# Antibody Fv variants against a PadR-like transcriptional regulator

The target was a PadR-like family transcriptional regulator from Alphaproteobacteria: MSKIPELTTAEQQTLLAIMIQHPNAYGVSIRDEIKKRTDREYSFGSIYAVLERLEDRGLISSREGEATAARGGRKKQYFAITGPGQLALQASLRALDAMRDGLEIEGASA

The starting antibody Fv, numbered sequentially along each chain, was: VH: QVQLQESGPGLVKPSETLSLTCTVSGFSASSYIWHWVRQAPGKGLEWLGVILPLGLTIYNTPFTSRLTISVDTSKNQFSLKLSSVTAADTAVYYCARQDITSFDHWGQGTLVTVSS VL: EIVLTQSPDFQSVTPKEKVTITCRASQSVFSYLHWYQQKPDQSPKLLIKHASELASGIPSRFSGSGSGTDFTLTINSLEAEDAATYYCQQSFLFPWTFGQGTKLEIK

Co-folded model of the target and the binder:
């Protein structure tokens, strides 16, 4: 097993959105989930760049889904977190929890 | 010295809700990722679901409408509720700890029988 | 969903023989494949993690190999206490899944 990859904030949020929406996460729904939960509005370009980096690193995998009229007939790509992605996400979340240990931050809890 | 212990009623009537608790000793329940797995008598292992950090849950497809997994950090416990049970839900239920991505610790298991 | 198919379902074996059990995944799980031993009336016990890594406290007669879709559990000199059912399990994609099991009995 190689070193566990570090994750940026956008990568963490993207992996979490993918897990929340399992098994039907796709670029638009991922962006919308992050905005709904955090009020952070990533551009679609930013989300697809994050997805590409995550997939290139083996942290997510993609499959093609059915085309829909709502998307102009384009096939959707659906994303799923992989084992390496789960490891990276767990390490990142545990590190954040370790940094929070003993701090009194209103509304922040594990 | 990590110990996992499942507890709950051994007999549940059809159509009711099966409710189990896993009590964790030796570790904080919030420090690890916890799963439920079951095994019908004479059958293989069936993964039910997981509760992840921040309370996210992922359930095996057949159970998405009936299964609820939750954690109570104050009691160092996590719980399973399976609604609308039938005889097909008769099984030994295990709680299991995820280490990296394998299950390195398992509870002793508790048999739940669904019968009138 | 990733289906894991074990072979054989059942094997009757003589002590001191070498035993191999295979697990074939319906798509690549890379090295995210684990092996468990379950004796009658007991909880499963982790034997091999990440395809080939021996779990803590497991005798060296157990070994695992493979990656991608084809995996093997080997018991190099079977002992009577190894009579059990063996399961593979993948952790690459949700839902996580187990193989159907391989039961070993002593002749």
């Amino acid at each position: 097993m190689s070193k566990i990859p570090e994750l940026t904030t956008a990568e963490q949020q993207t992996l979490l959105a993918i897990m929340i929406q399992h098994p039907n996460a796709y670029g638009v729904s991922i962006r919308d989930e992050i905005k709904k939960r955090t009020d952070r509005e990533y551009s679609f370009g930013s989300i697809y760049a994050v997805l590409e980096r995550l997939e290139d690193r083996g942290l997510i995998s993609s499959r093609e889904g059915e085309a829909t009229a709502a998307r102009g007939g384009r096939k959707k790509q659906y994303f799923a977190i992989t084992g390496p992605g789960q490891l990276a996400l767990q390490a990142s979340l545990r590190a954040l929890d370790a940094m929070r240990d003993g701090l009194e931050i209103e509304g922040a809890s594990a | 010295q990590v110990q996992l212990q499942e507890s709950g009623p051994g007999l549940v009537k059809p159509s009711e809700t099966l409710s189990l608790t896993c009590t964790v000793s030796g570790f904080s329940a919030s420090s690890y990722i916890w799963h439920w797995v079951r095994q019908a008598p004479g059958k293989g292992l069936e993964w039910l679901g997981v509760i992840l950090p921040l309370g996210l849950t992922i359930y095996n497809t057949p159970f998405t409408s009936r299964l609820t997994i939750s954690v109570d950090t104050s009691k160092n416990q996590f719980s399973l509720k399976l609604s609308s049970v039938t005889a097909a839900d008769t099984a030994v239920y295990y709680c299991a700890r995820q280490d990296i991505t394998s299950f390195d610790h398992w509870g002793q298991g508790t048999l739940v029988t669904v019968s009138s | 969903e990733i289906v894991l198919t074990q072979s054989p379902d059942f094997q009757s074996v003589t002590p001191k023989e070498k035993v191999t059990i295979t697990c074939r995944a319906s798509q690549s799980v890379f090295s995210y494949l684990h092996w468990y031993q379950q004796k009658p009336d007991q909880s499963p016990k982790l034997l091999i993690k990440h395809a080939s890594e021996l779990a803590s406290g497991i005798p060296s007669r157990f070994s695992g190999s493979g990656s991608g879709t084809d995996f093997t559990l080997t018991i190099n000199s079977l002992e009577a206490e190894d009579a059990a059912t063996y399961y593979c399990q993948q952790s690459f994609l949700f839902p996580w899944t187990f193989g159907q099991g391989t039961k070993l009995e002593i002749k």

All structures and changes in binding described here were computed, and none was measured.

## The light-chain loops, CDR-H1 and CDR-H2

In the first round, light-chain Leu93Ile seemed unfavorable to predicted binding when placed in the starting design. This CDR-L3 leucine had only grazed target Ser61, Ala80, Ile81 and Thr82, and the variant could not be positioned reliably. Such faint contacts did not explain the loss, although branching nearer the backbone may have disturbed the loop. The starting design remained the current lead.

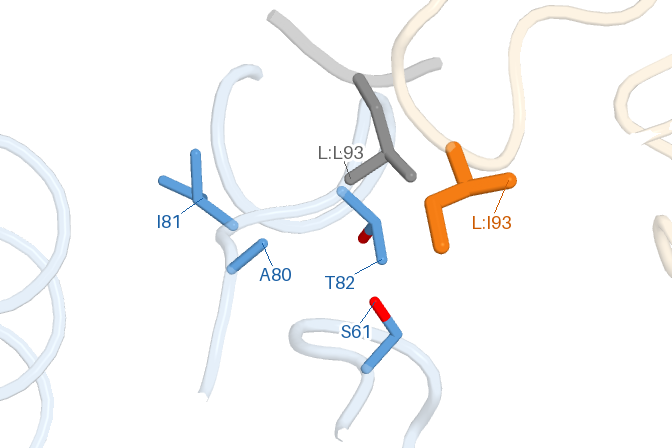
Light-chain Leu93Ile is shown with the old side chain in gray, the new one in orange, and target Ser61, Ala80, Ile81 and Thr82 in blue. Here and below, any dashes link polar atoms that lie close in one sampled model; the text counts only contacts that most of the models share.

In our screen, light-chain Tyr32Ala/Phe94Glu was predicted to weaken binding. Tyr32 in CDR-L1 had rested against target Gly83 and Pro84. Phe94 in CDR-L3 had contacted target Met19, His22, Ile81 and Gln86, with a backbone hydrogen bond to His22. No dependable complex emerged, plausibly because two aromatic surfaces were removed and a charge entered a partly nonpolar site.

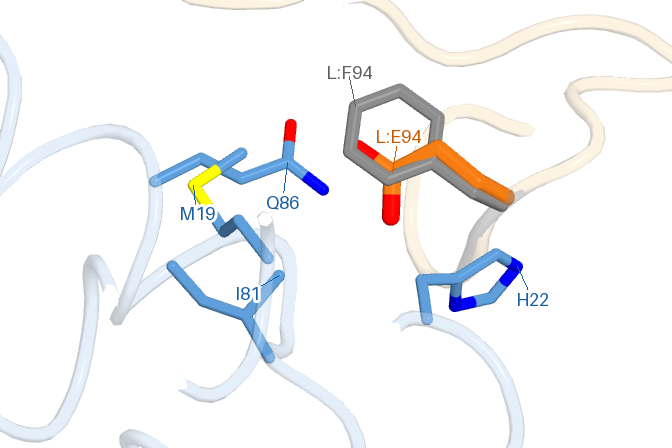
Light-chain Phe94Glu is overlaid on the earlier pose beside target Met19, His22, Ile81 and Gln86.

What heavy-chain Ile33Tyr produced was weaker modelled binding. The CDR-H1 isoleucine had packed against target Gln90, whereas the variant's placement was uncertain. The larger phenol ring may not have fitted against this target helix.

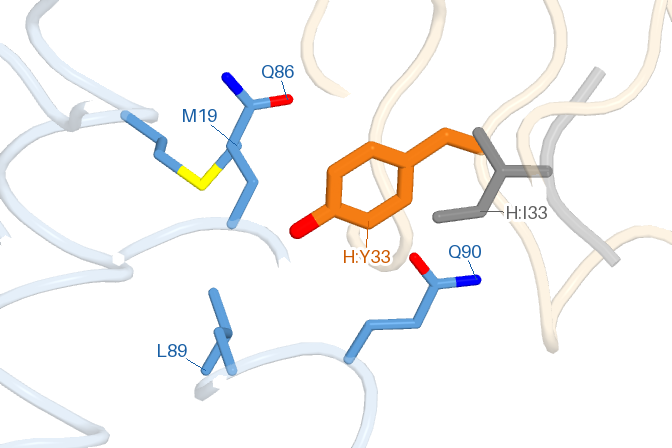
Heavy-chain Ile33Tyr is shown with target Met19, Gln86, Leu89 and Gln90.

The heavy-chain Leu56Asn/light-chain Leu93Ile pair compromised predicted affinity. Leu56 in CDR-H2 had made a hydrophobic contact with target Ile20, for which a polar amide was probably a poor substitute. The new contacts could not be assigned, and because the light-chain swap had been unfavorable alone, the asparagine's share remained unknown.

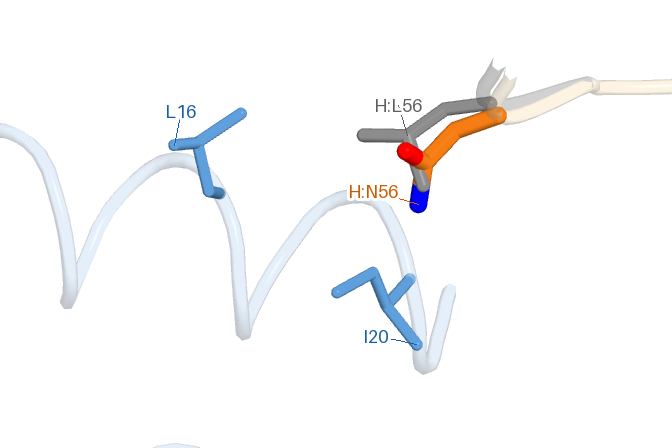
Heavy-chain Leu56Asn is overlaid on the earlier pose near target Leu16 and Ile20.

Heavy-chain Leu52Tyr/light-chain Tyr32Asp, placed in the current lead, appeared unfavorable to computed binding. Leu52 in CDR-H2 had lain against target Met19, and light-chain Tyr32 against target Gly83 and Pro84. The variant found no convincing arrangement. Crowding at the methionine, or a carboxylate where a ring had covered the proline, could each have contributed.

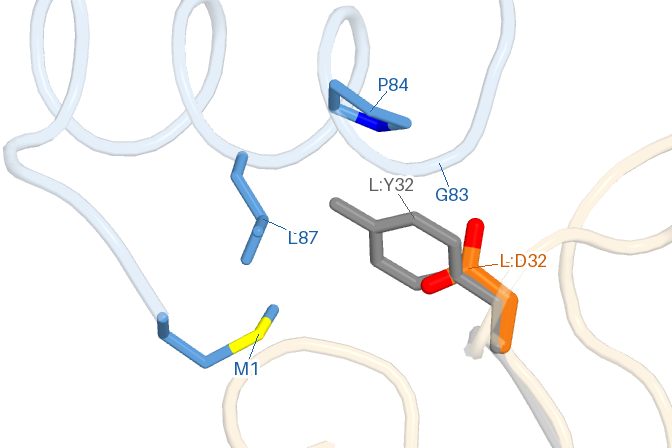
Light-chain Tyr32Asp is superimposed on the earlier pose with target Met1, Gly83, Pro84 and Leu87.

## CDR-L3 and the target helix beginning at Gly83

Light-chain Ser91Leu/Phe92Asn was predicted to weaken binding. Ser91 had just brushed target Gly83 and Gln86, while Phe92 had packed against target Thr82 and Pro84 and shared a main-chain hydrogen bond with Gly83. No reliable geometry was obtained for the variant. Leucine may have been too bulky for the serine's place, and asparagine lacked the ring's broad surface.

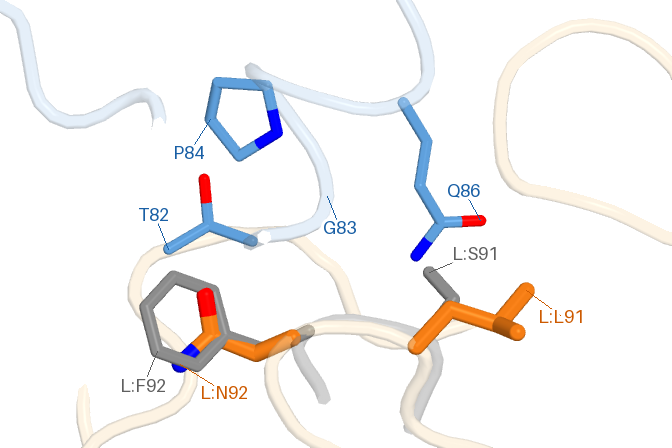
Light-chain Ser91Leu/Phe92Asn is shown with target Thr82, Gly83, Pro84 and Gln86.

What light-chain Tyr32Arg/Phe92Glu yielded was lower predicted affinity. Both original rings had contacted target Pro84, and with charged side chains in their place the binding mode was unresolved. Aromatic faces often pack well against proline, and flexible, strongly hydrated groups probably could not reproduce that fit.

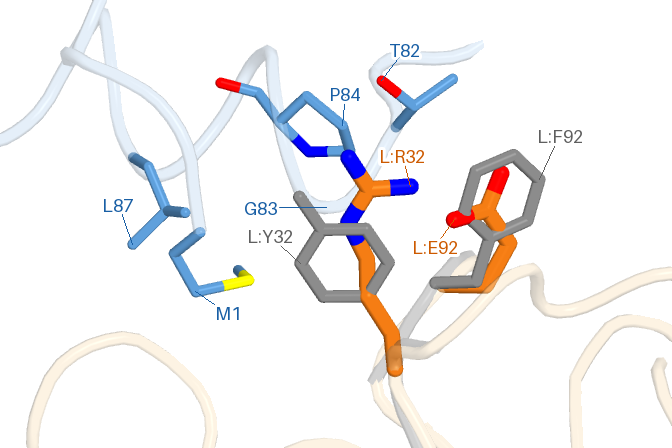
Light-chain Tyr32Arg/Phe92Glu is overlaid on the earlier pose with target Met1, Thr82, Gly83, Pro84 and Leu87.

The heavy-chain Leu56Ile/light-chain Phe92Tyr pair greatly boosted predicted affinity, and both swaps were carried forward in the current lead. Heavy-chain Ile56 kept the contact with target Ile20 and also reached Met19, suggesting a better fit to this hydrophobic patch. Light-chain Tyr92 preserved the packing against target Thr82 and Pro84 and the main-chain bond to Gly83, with no partner evident for its hydroxyl. Neither swap was tested alone, so the gain could not be apportioned.

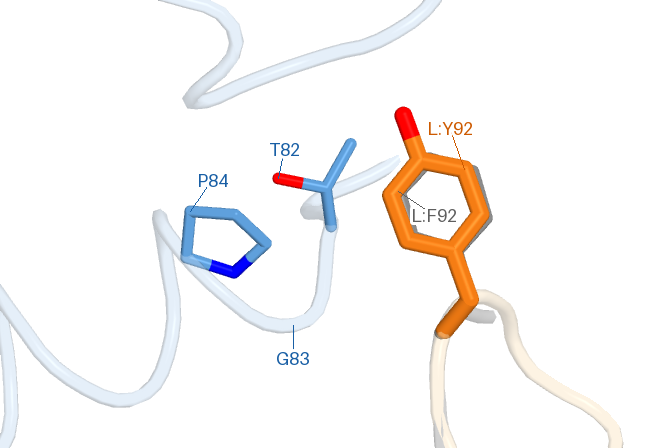
Light-chain Phe92Tyr is shown with target Thr82, Gly83 and Pro84.

In the new lead, light-chain Tyr92Thr/Trp96Arg seemed highly unfavorable to modelled binding. Tyr92 had covered target Thr82 and Pro84, whereas Trp96 in this lead only skimmed target Gln86. The variant could not be placed with confidence. Threonine was probably too short to replace the ring, and arginine may have unsettled a position that commonly adjoins the heavy chain.

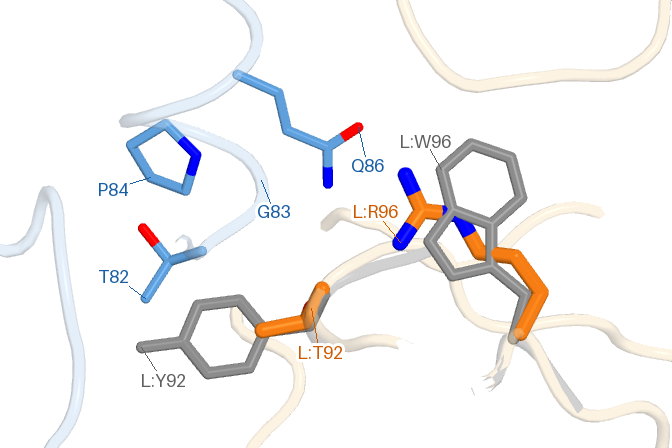
Light-chain Tyr92Thr/Trp96Arg is superimposed on the earlier pose with target Thr82, Gly83, Pro84 and Gln86.

## CDR-H2 and the light-chain periphery

Heavy-chain Ile56Leu/light-chain Trp96Tyr was predicted to weaken binding sharply. It reverted the isoleucine that spanned target Met19 and Ile20 and shrank the ring beside target Gln86, leaving no trustworthy complex. Leucine at this position had earlier reached only target Ile20, so lost packing was plausible, but the light-chain swap could also have mattered.

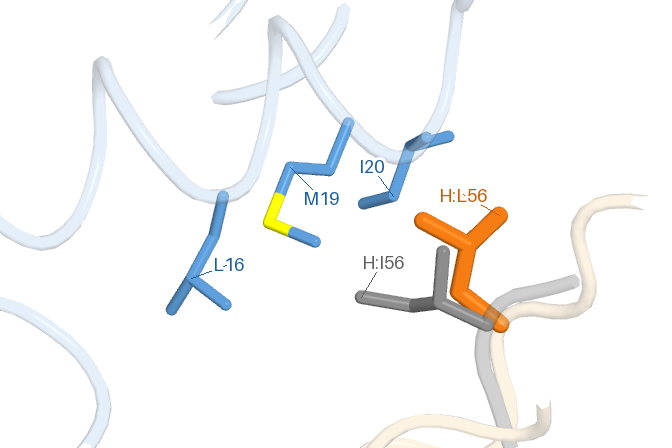
Heavy-chain Ile56Leu is shown with target Leu16, Met19 and Ile20.

What heavy-chain Ile56Leu/Ile58Gly produced was much weaker computed binding. The two isoleucines had together covered target Met19, Ile20 and His22, and the variant's contacts were undetermined. Beyond any cost of the reversion, glycine removed the side chain that had met the histidine and may have loosened CDR-H2.

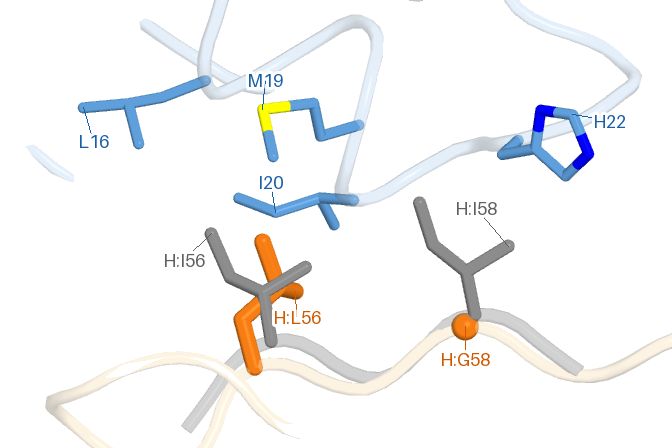
Heavy-chain Ile56Leu/Ile58Gly is overlaid on the earlier pose with target Leu16, Met19, Ile20 and His22.

The light-chain Phe30Glu swap raised predicted affinity and joined the current lead. The CDR-L1 phenylalanine had made no persistent contact with the target, and the glutamate only grazed target Pro84. The contacts therefore explained little. A hydrated side chain may simply have suited this rim position better than an unengaged hydrophobic ring.

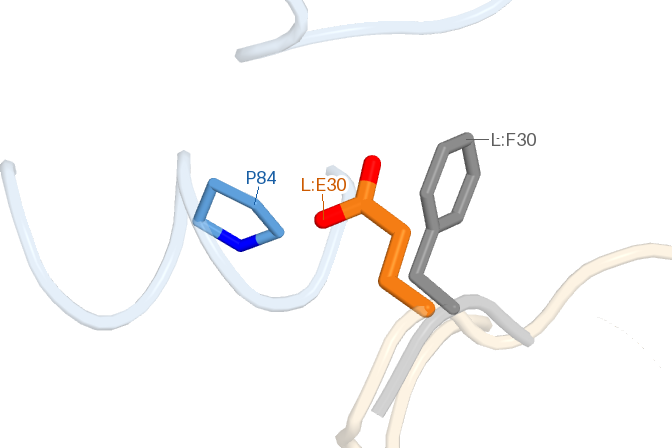
Light-chain Phe30Glu is shown beside target Pro84.

Added to that lead, heavy-chain Ile58Gly/light-chain Tyr32Phe appeared strongly unfavorable to predicted binding. The isoleucine had contacted target His22 and the tyrosine target Gly83 and Pro84, but the variant had no well-defined placement. Deleting a side chain was chemically more drastic than deleting a hydroxyl, although this round did not separate the two effects.

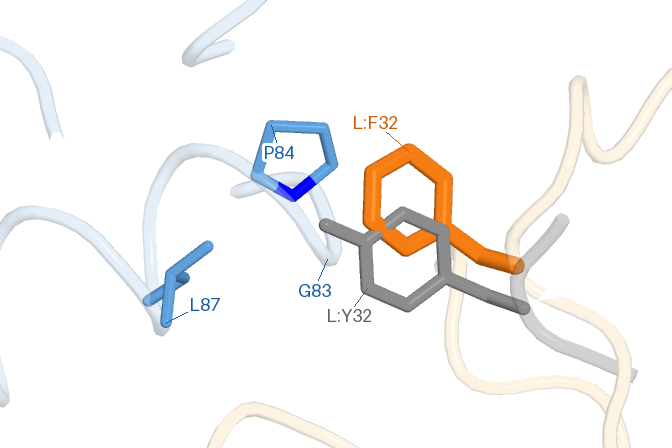
Light-chain Tyr32Phe is shown with target Gly83, Pro84 and Leu87.

## Heavy-chain position 58 and CDR-L3

In our screen, heavy-chain Ile58Phe was predicted to weaken binding greatly. The ring kept the isoleucine's contact with target His22 and added one with Met19, while light-chain Phe94 lost its packing against target Ile81. The extra bulk may have displaced its neighbors where the two antibody chains converged on the target.

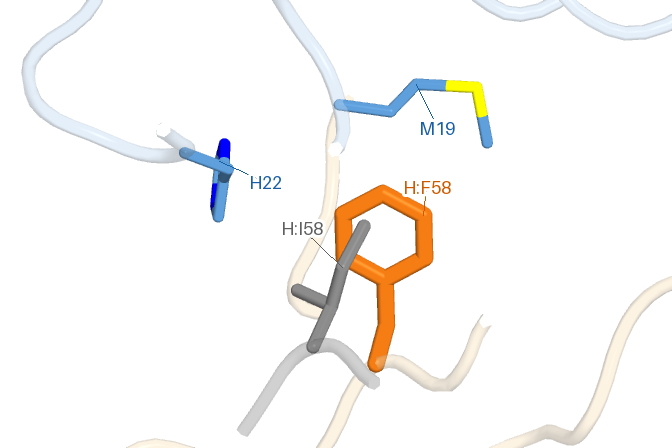
Heavy-chain Ile58Phe is shown with target Met19 and His22.

What light-chain Ser91Val/Tyr92Gln gave was far weaker modelled binding. Ser91 had lightly touched target Gly83 and Gln86, and Tyr92 had engaged target Thr82 through Pro84. No credible arrangement replaced these contacts. As with light-chain Ser91Leu/Phe92Asn, a small residue grew while the adjacent ring was lost, and either change could have been responsible.

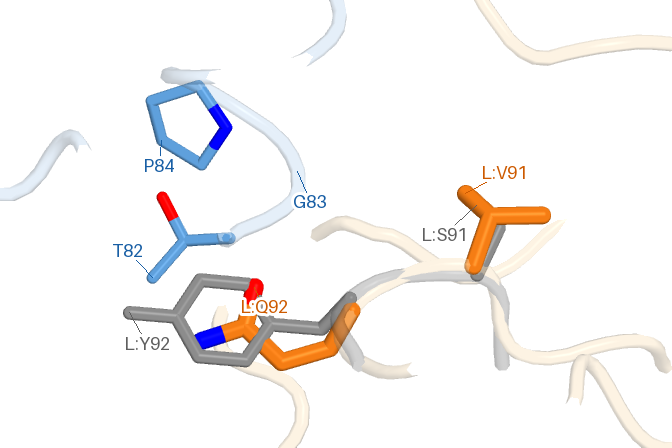
Light-chain Ser91Val/Tyr92Gln is shown with target Thr82, Gly83 and Pro84.

The heavy-chain Ile58Leu swap reduced predicted affinity. Leucine retained the contact with target His22 and added Met19. Light-chain Ser91 and Tyr92 also gained backbone hydrogen bonds to target Gln86, and light-chain Phe94 gained packing against target Met19. These additions did not explain the decline. Together with the phenylalanine result, it suggested that isoleucine's particular shape mattered more than additional contacts.

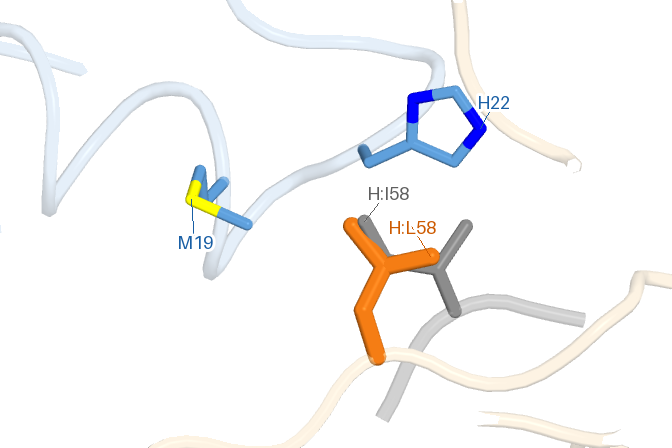
Heavy-chain Ile58Leu is shown with target Met19 and His22.

Light-chain Leu93Thr/Trp96Leu seemed very unfavorable to computed binding. In the current lead, Leu93 had packed against target Thr82, and Trp96 had made marginal contact with target Gln86. The variant's orientation was uncertain. The smaller side chains may have sacrificed direct packing, internal support for CDR-L3, or both.

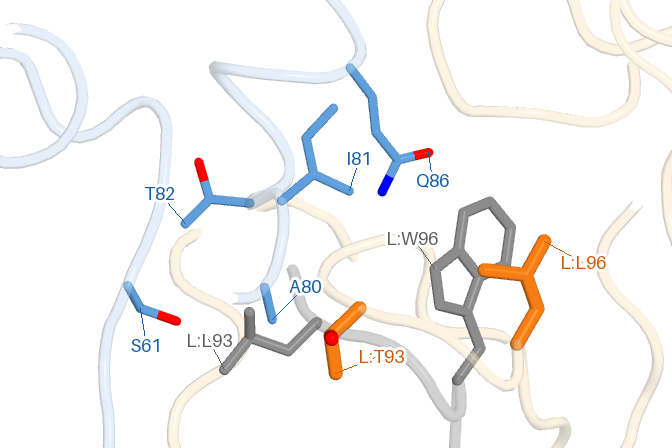
Light-chain Leu93Thr/Trp96Leu is shown with target Ser61, Ala80, Ile81, Thr82 and Gln86.

The light-chain Tyr92Val swap severely compromised predicted affinity. Tyrosine had lain across target Thr82 and Pro84 with its backbone bonded to Gly83, whereas valine gave no reliable complex. This single swap suggested that hydrophobicity alone was insufficient. A need for a broad ring was consistent with the asparagine, glutamate, threonine and glutamine variants, although each of those carried a second change.

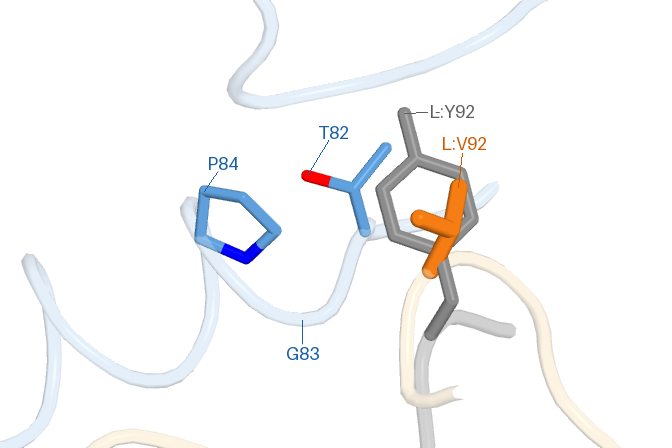
Light-chain Tyr92Val is shown with target Thr82, Gly83 and Pro84.

## The interface as a whole

The highest-ranked design combined heavy-chain Leu56Ile with light-chain Phe30Glu/Phe92Tyr. It was predicted to bind far better than the starting design, and its interface was modelled with confidence.

Its sequence was: VH: QVQLQESGPGLVKPSETLSLTCTVSGFSASSYIWHWVRQAPGKGLEWLGVILPLGITIYNTPFTSRLTISVDTSKNQFSLKLSSVTAADTAVYYCARQDITSFDHWGQGTLVTVSS VL: EIVLTQSPDFQSVTPKEKVTITCRASQSVESYLHWYQQKPDQSPKLLIKHASELASGIPSRFSGSGSGTDFTLTINSLEAEDAATYYCQQSYLFPWTFGQGTKLEIK

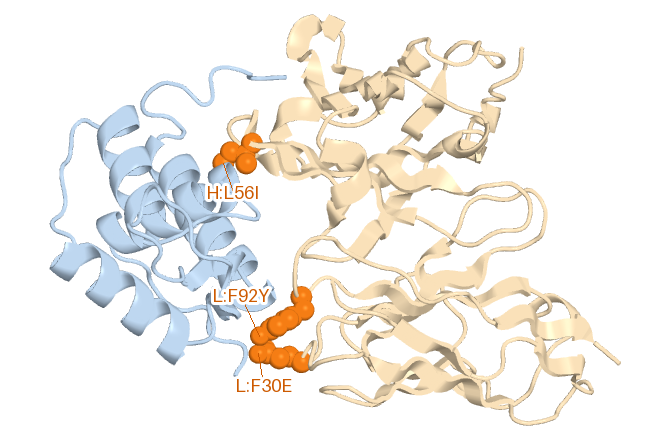
The final complex is shown with the target in pale blue, the binder in pale orange, and side chains that differ from the start as orange spheres.

The predictions favored closely fitted, largely nonpolar packing on two neighboring target patches. At target Met19, Ile20 and His22, they favored aliphatic side chains, supplied by heavy-chain Leu52, Ile56 and Ile58. Shape mattered at position 58, where isoleucine outranked both leucine and phenylalanine, while the evidence at positions 52 and 56 came only from paired swaps.

Along target Ile81 to Gln90, they favored aromatic rings from the light chain. Light-chain Tyr32 and Tyr92 met target Pro84, with the Tyr92 backbone bonded to target Gly83, and light-chain Phe94 covered target Ile81 and Gln86. Aliphatic contacts completed this patch: light-chain Leu93 on target Thr82, and heavy-chain Ile100 and Ile33 on target Leu87 and Gln90, respectively. At the rim, glutamate was preferred to phenylalanine at light-chain position 30.

The predictions argued against aromatic bulk at heavy-chain positions 33 and 58, isoleucine at light-chain position 93, and loss of the ring at light-chain position 92. On the less direct evidence of paired swaps, they also favored keeping light-chain Ser91 small, retaining light-chain Trp96, and keeping charges out of the central packing positions.